Designing a minibinder against an isochorismatase-like protein

The site on this target, an isochorismatase-like domain-containing protein, poses a problem of mixed chemistry. Acidic side chains, many of them on loops, lie among basic residues and scattered hydrophobic ones. A binder has to cover the nonpolar surface while compensating the charged and polar groups for any water it displaces.

Target sequence: MSMAVCALKQRLSPGLLRVRGAAFVPPKAMETSSKTAREIYEEVMANPARKRFGFGKKAAVVNVDFQKAYTSGEFATSYMTHPNQVDFVNQLSDLARSKGLPVVWTRVSYMEDGSDAGIWGTRTNTPDSLQNIKFGSRRAEFDDRLRIDTVKDAVYLKKMPSCFHETPLQSLLVWHQVDTVILTGGSTSGCIRASAVDALSRGYRTIVPVECVADKHESCHFANLTDLSLKYADVLSVEEVLAHLTQN

The starting binder has 66 residues and meets the site with two helices: MTDEELKAELAEAVADYEKAYRRYAKLKAKLGPDDPETQYWLLKSFEAQARINALMLEIQARKKAR

The two are predicted to dock like this:
Amino acid sequence: MSMAVCALKQRLSPGLLRVRGAAFVPPKAMETSSKTAREIYEEVMANPARKRFGFGKKAAVVNVDFQKAYTSGEFATSYMTHPNQVDFVNQLSDLARSKGLPVVWTRVSYMEDGSDAGIWGTRTNTPDSLQNIKFGSRRAEFDDRLRIDTVKDAVYLKKMPSCFHETPLQSLLVWHQVDTVILTGGSTSGCIRASAVDALSRGYRTIVPVECVADKHESCHFANLTDLSLKYADVLSVEEVLAHLTQN
Amino acid sequence: MTDEELKAELAEAVADYEKAYRRYAKLKAKLGPDDPETQYWLLKSFEAQARINALMLEIQARKKAR
Repeated sequence: MSMAVCALKQRLSPGLLRVRGAAFVPPKAMETSSKTAREIYEEVMANPARKRFGFGKKAAVVNVDFQKAYTSGEFATSYMTHPNQVDFVNQLSDLARSKGLPVVWTRVSYMEDGSDAGIWGTRTNTPDSLQNIKFGSRRAEFDDRLRIDTVKDAVYLKKMPSCFHETPLQSLLVWHQVDTVILTGGSTSGCIRASAVDALSRGYRTIVPVECVADKHESCHFANLTDLSLKYADVLSVEEVLAHLTQN
Repeated sequence: MTDEELKAELAEAVADYEKAYRRYAKLKAKLGPDDPETQYWLLKSFEAQARINALMLEIQARKKAR
């Protein structure tokens, strides 16, 4: 009985494939585990397989969608992961601003007919739906705890998950000679993930302070932190990021 | 500027954004995203968005001060 590929053997009579040097070696099957996404994330972070990208010469802080729809318990769409997230984001933003580094805030908001949400706004249509975060609504408001500098900070409206998509962000980063993007906000699996992929694709070193990102579902949060850490960004403690900005 | 004037300015900025966005979306579908005329209306939408953001932050700041 031969290990040769059966279908090709048919062409050589008595069912034996002529093997040209080496048979196909199938890739290993997908790894399986009963571990939670949190446990897998913790293992990855304890035993990093890859070097960090590291900080470059000049960072910007990009704070993504800290709006009441997502941060206020009065709305069903809100979520919290680290209870001090907003306080840490304020500390990062204050520090970056004091060092002359750019601070950017993004938000989402949509026209009455929701058409500027495009296909992203078609999956549901309830008062809680994305496209129903209307201009001037309470859901669209920034979290009242934020320390936004209306003179020094940039505030950009975006329509899609990535903060780079159809916004002036790229132009601002180029103007300021930024090579490092520090991403905060949410969701970890949504706008943070999409923005980190885009930042990497544009050649930025991307930093995610882990206490500064949030998601609704634990499994989505930690699976996406794992993917970020393995592929797109450095996932660091906020303490490490603050220490770096302080010293540099 | 009064609260009523601020609210009226916001409504005007939103109307300007809606006009610019609709022209941008039509031209993007017809001419593509990189066409100079498509980019002109994207820029106009950014100008209107900047006014919206400034006005909304001012309105929110006044609410906090009360």

All structures and changes in binding described here come from a computer model's assessment of predicted interfaces, and none is measured. Each variant makes one swap in the parent sequence, meaning the best design up to that point, and is compared with it.

1. Glutamine in place of Tyr21, in the binder's first helix, ranks far lower. The tyrosine rests against the target's Met111 and Asp116, whereas glutamine keeps only the Met111 contact. The broad ring probably fills this space in a way that a slimmer, more flexible amide cannot.

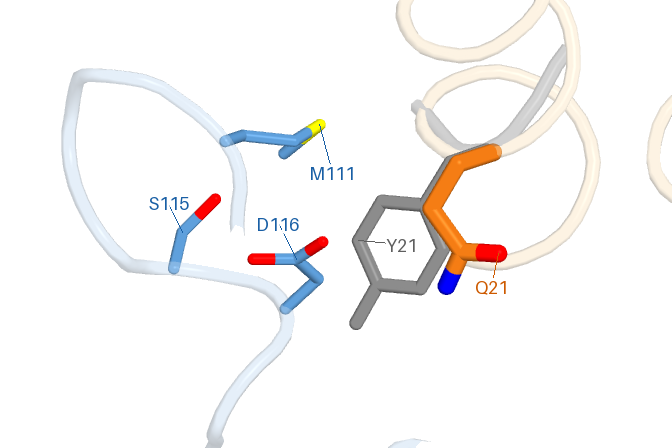
Glutamine (orange) in place of the binder's Tyr21 (gray), with target residues Met111, Ser115 and Asp116 in blue. Each close-up shows one of several predicted models, with close polar atoms joined by dashes; the text counts only contacts that most of the models share.

2. Glycine in place of Phe46, in the second helix, brings a large predicted loss. The phenyl ring lies across the target's Glu166, Thr167 and Pro168, and glycine holds no lasting contact there. Hydrogen bonds from binder Tyr17 to target Asp116 and from binder Tyr24 to target Glu166 also disappear. Lost packing is the likely cause, perhaps compounded by glycine's tendency to destabilize helices.

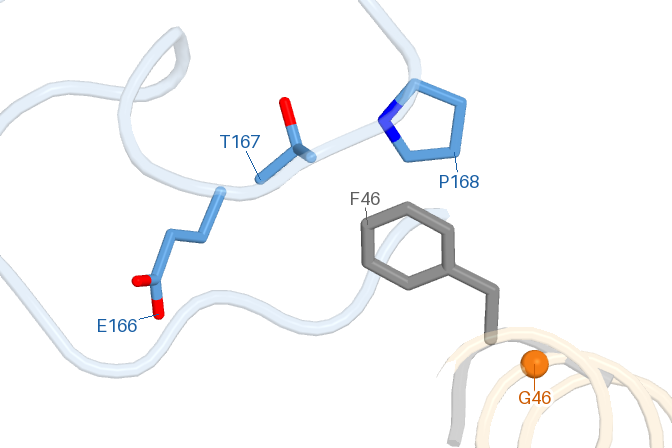
Glycine in place of binder Phe46, beside target Glu166, Thr167 and Pro168.

3. With histidine in place of Phe46, predicted binding is about unchanged. Histidine still meets the target's Thr167 and Pro168, and trades packing against Glu166 for a hydrogen bond to that residue's backbone. A polar ring apparently serves about as well as a nonpolar one, and the parent sequence keeps phenylalanine.

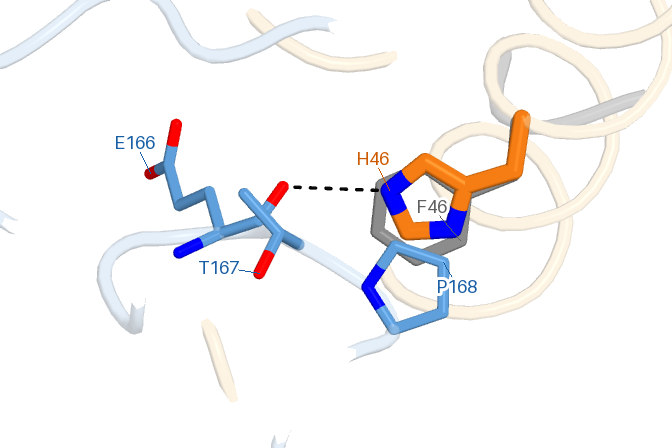
Histidine in place of binder Phe46, with target Glu166, Thr167 and Pro168.

4. Arginine in place of Tyr21 comes out far behind in the prediction. It forms a salt bridge with the target's Glu166 but gives up the ring's contacts with Met111 and Asp116, and binder Tyr17 loses its hydrogen bond to Asp116. Together with the glutamine result, this suggests that the fit against Asp116 matters more here than an added charge pair.

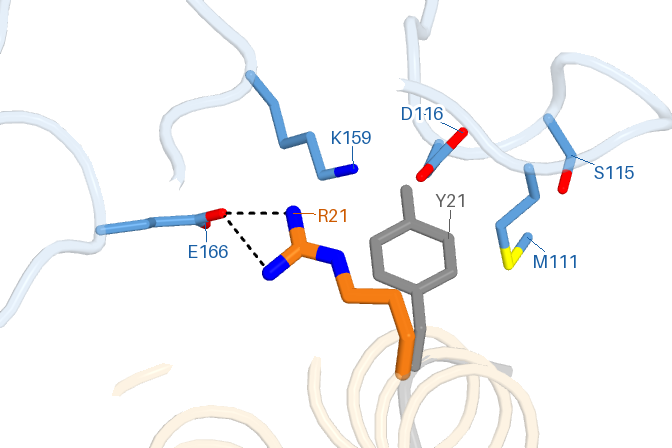
Arginine in place of binder Tyr21, among target Met111, Asp116, Lys159 and Glu166.

5. Lysine in place of Gln60, late in the second helix, is expected to hurt considerably. Glutamine sits against the target's Glu141 and hydrogen bonds to Asp144 and the backbone of Phe142. Lysine instead leans on Asp144 and bonds to the backbone of target Leu146, while binder Lys63 ends up near the target's positive Lys68 and Arg138. Although this loop is acidic, a positive charge seems a poor substitute for the amide's particular hydrogen bonds.

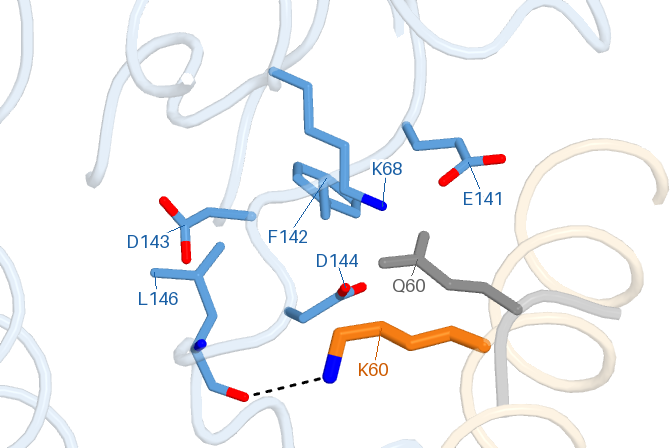
Lysine in place of binder Gln60, with target Glu141, Phe142, Asp144 and Leu146.

6. Glutamine in place of Lys64, near the binder's C-terminus, ranks lower. It preserves lysine's hydrogen bond to the backbone of target Asp144 and adds packing and further hydrogen bonding with that residue. The contacts therefore do not explain the loss, though removing a positive charge beside an acidic loop may contribute.

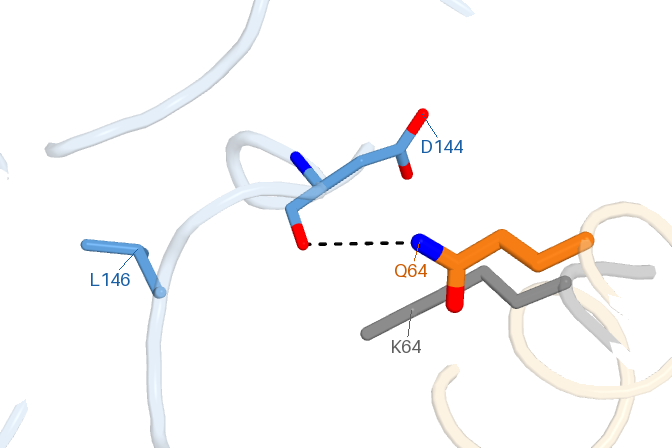
Glutamine in place of binder Lys64, near target Asp144 and Leu146.

7. Phenylalanine in place of Asn53, midway along the second helix, sharply reduces predicted binding. Asparagine hydrogen bonds to Arg107 and the backbone of Val155, both on target strands. The ring touches these residues and target Phe142, but cannot make the side-chain hydrogen bonds. The backbone of binder Gln49 picks up a bond to Arg107, yet other contacts lapse, including the bond from binder Tyr17 to target Asp116. Added bulk appears not to repay the lost polar fit.

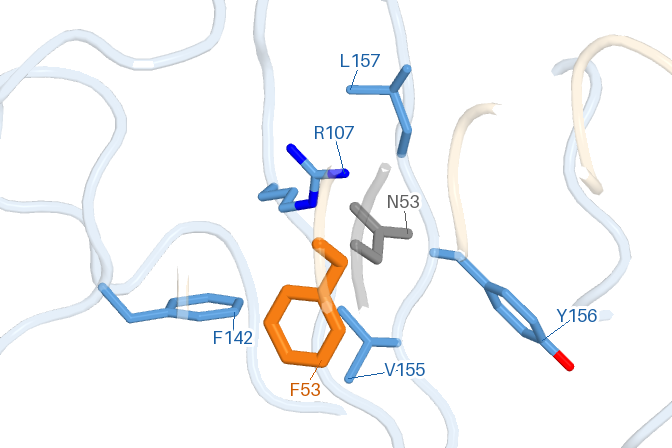
Phenylalanine in place of binder Asn53, with target Arg107, Phe142 and Val155.

8. Arginine in place of Lys63, near the end of the second helix, ranks higher and enters the parent sequence. Either residue forms a salt bridge with the target's Glu141. Arginine also approaches the like charges of target Lys68 and Arg138, and binder Tyr21 loses contact with target Met111, so the contacts offer no clear reason for the gain. The broad guanidinium group may simply pair better with the glutamate.

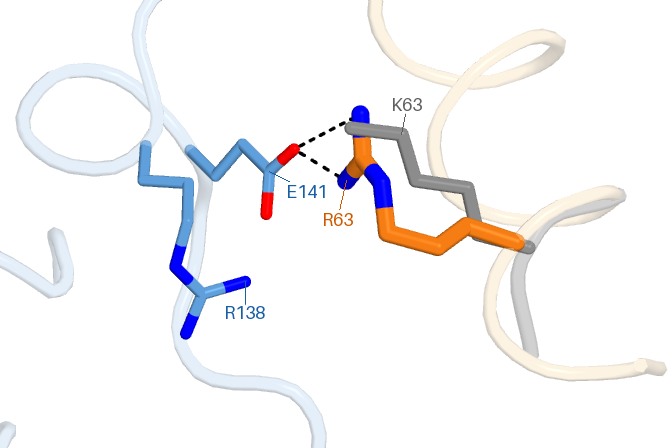
Arginine in place of binder Lys63, beside target Arg138 and Glu141.

9. Tryptophan in place of Phe46 ranks about level with the new parent sequence and is not kept. It covers the target's Glu166, Thr167 and Pro168 as phenylalanine does, adding a hydrogen bond to the Glu166 backbone. Given the histidine and glycine results, having a ring here seems to matter more than which ring it is.

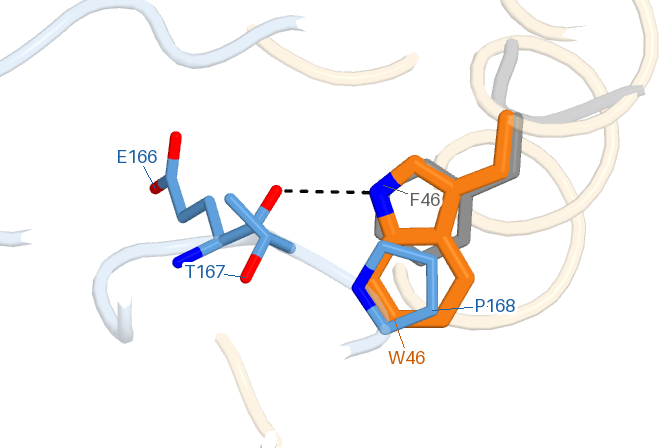
Tryptophan in place of binder Phe46, with target Glu166, Thr167 and Pro168.

10. Leucine in place of Gln60 produces a large predicted loss. The model cannot place this variant on the target with confidence, so its contacts are uncertain. Leucine's side chain cannot reproduce glutamine's hydrogen bonds to target Phe142 and Asp144, which, as with lysine, points to a need for the amide.

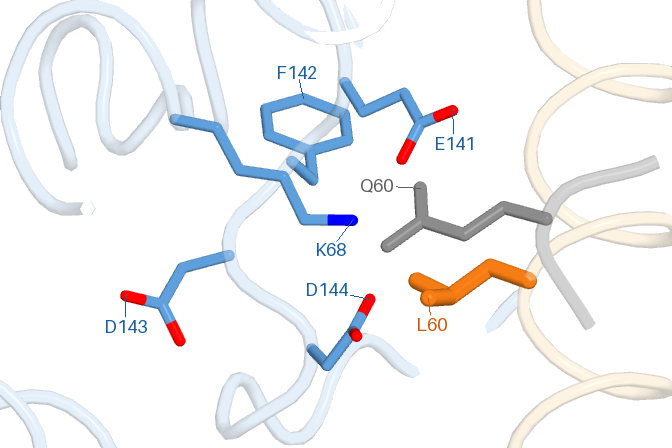
Leucine in place of binder Gln60, with target Glu141, Phe142 and Asp144.

11. Histidine in place of Leu10, in the first helix, leaves predicted binding essentially unchanged. Leucine only grazes the target's Gly136, while histidine settles against Phe135. Packing shifts elsewhere too, with binder Tyr17, for example, exchanging target Asp116 for Leu157. These changes may offset one another, and leucine stays.

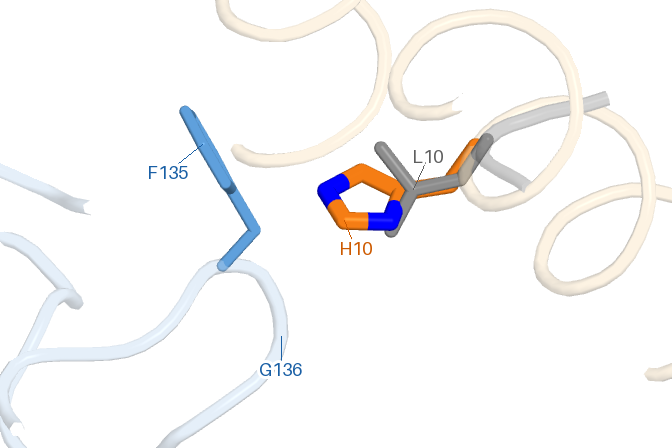
Histidine in place of binder Leu10, near target Phe135 and Gly136.

12. Glutamine in place of Tyr17, also in the first helix, ranks far lower. The tyrosine nestles among the target's Met111, Asp116, Phe135 and Lys159, hydrogen bonding to the aspartate and lysine. Glutamine merely brushes Phe135, Leu157 and Lys159. A new hydrogen bond from binder Arg22 to target Ser115 apparently falls well short of replacing the ring and its hydroxyl.

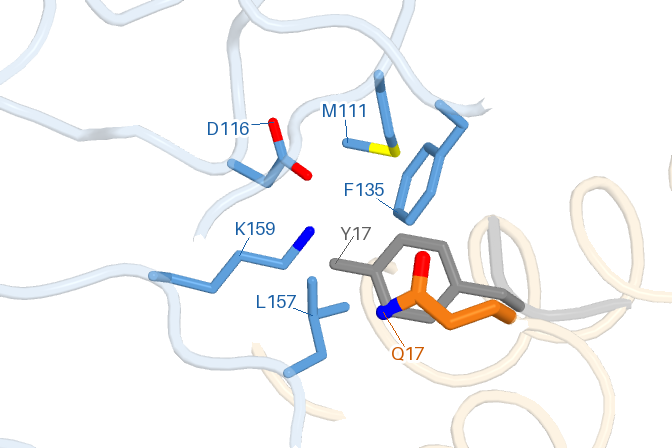
Glutamine in place of binder Tyr17, among target Met111, Asp116, Phe135 and Lys159.

13. With leucine in place of Asn53, predicted binding is greatly reduced. Leucine lies against the target's Phe142 and Val155, but the hydrogen bonds to Arg107 and the Val155 backbone are gone. Binder Tyr17 also loses contacts with target Asp116 and Lys159. Since leucine and phenylalanine both fare badly, missing polarity is a likelier explanation than ring size alone.

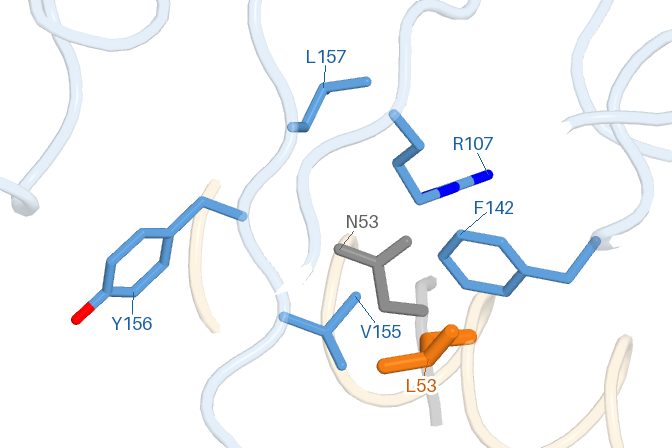
Leucine in place of binder Asn53, with target Arg107, Phe142 and Val155.

14. Glutamate in place of Met56, in the second helix, comes out ahead in the prediction and is carried forward. Methionine makes only packing contacts, with the target's Arg107, Phe135 and Ala140. Glutamate stays against Phe135, forms a salt bridge with Arg107, and both touches Gly136 and hydrogen bonds to its backbone. The gain plausibly comes from giving the arginine a charged partner while retaining some packing.

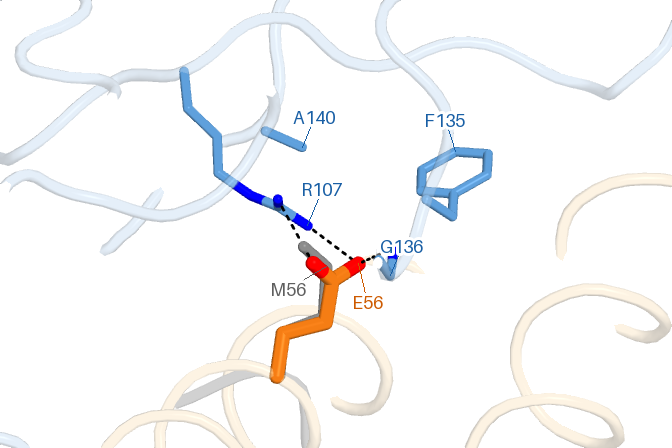
Glutamate in place of binder Met56, with target Arg107, Phe135, Gly136 and Ala140.

15. Leucine in place of Tyr17 is expected to hurt greatly. It reaches only the target's Phe135, abandoning Met111 and the hydrogen bonds to Asp116 and Lys159, and binder Glu56 slips off Phe135. Neither a polar nor a hydrophobic replacement has matched tyrosine, which suggests that this position uses its combination of reach, ring and hydroxyl.

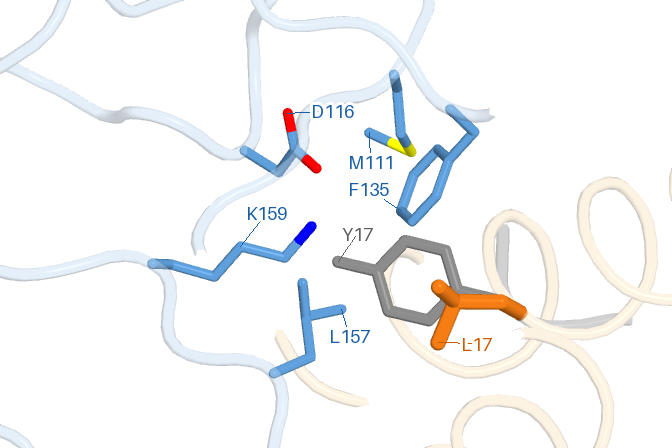
Leucine in place of binder Tyr17, among target Met111, Asp116, Phe135 and Lys159.

The best design overall carries glutamate in place of Met56 and arginine in place of Lys63. It ranks far higher than the starting binder, and its interface is predicted with confidence.

Final sequence: MTDEELKAELAEAVADYEKAYRRYAKLKAKLGPDDPETQYWLLKSFEAQARINALELEIQARRKAR

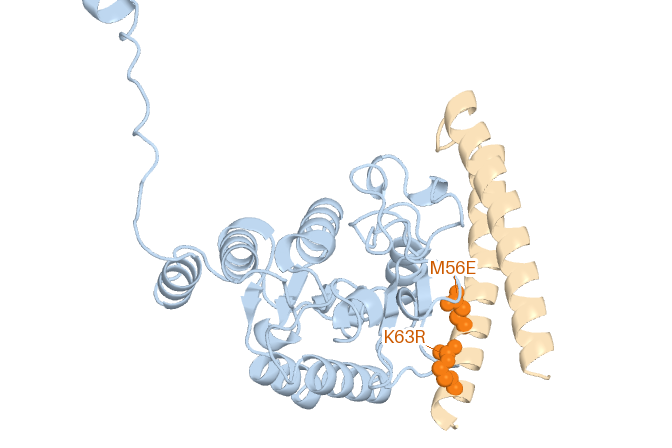
The whole final complex, with the target pale blue, the binder pale orange and the binder's Glu56 and Arg63 side chains as orange spheres.

The predictions favor a binder that combines aromatic packing with closely matched polar groups. On the first helix, they favor tyrosine at position 17, linking the target's Asp116 and Lys159, and tyrosine at 21, resting on Asp116. On the second, position 46 appears to need a ring over target residues Glu166 to Pro168, with phenylalanine, histidine and tryptophan about equal. Binder position 10 accepts either leucine or histidine.

Farther along the second helix, the modelled preference turns polar. Binder Asn53 and Gln60 supply amides that bond to the target's backbone and to its Arg107 and Asp144, respectively. Glutamate at 56 pairs with target Arg107, arginine at 63 pairs with target Glu141, and lysine is preferred to glutamine at 64, beside target Asp144.

The predictions argue against removing the rings at binder positions 17, 21 and 46, or putting hydrophobic side chains at 53 and 60. They also discourage adding a charge at the cost of an existing fit, as with arginine at 21 or lysine at 60, even when the target offers an opposite charge nearby.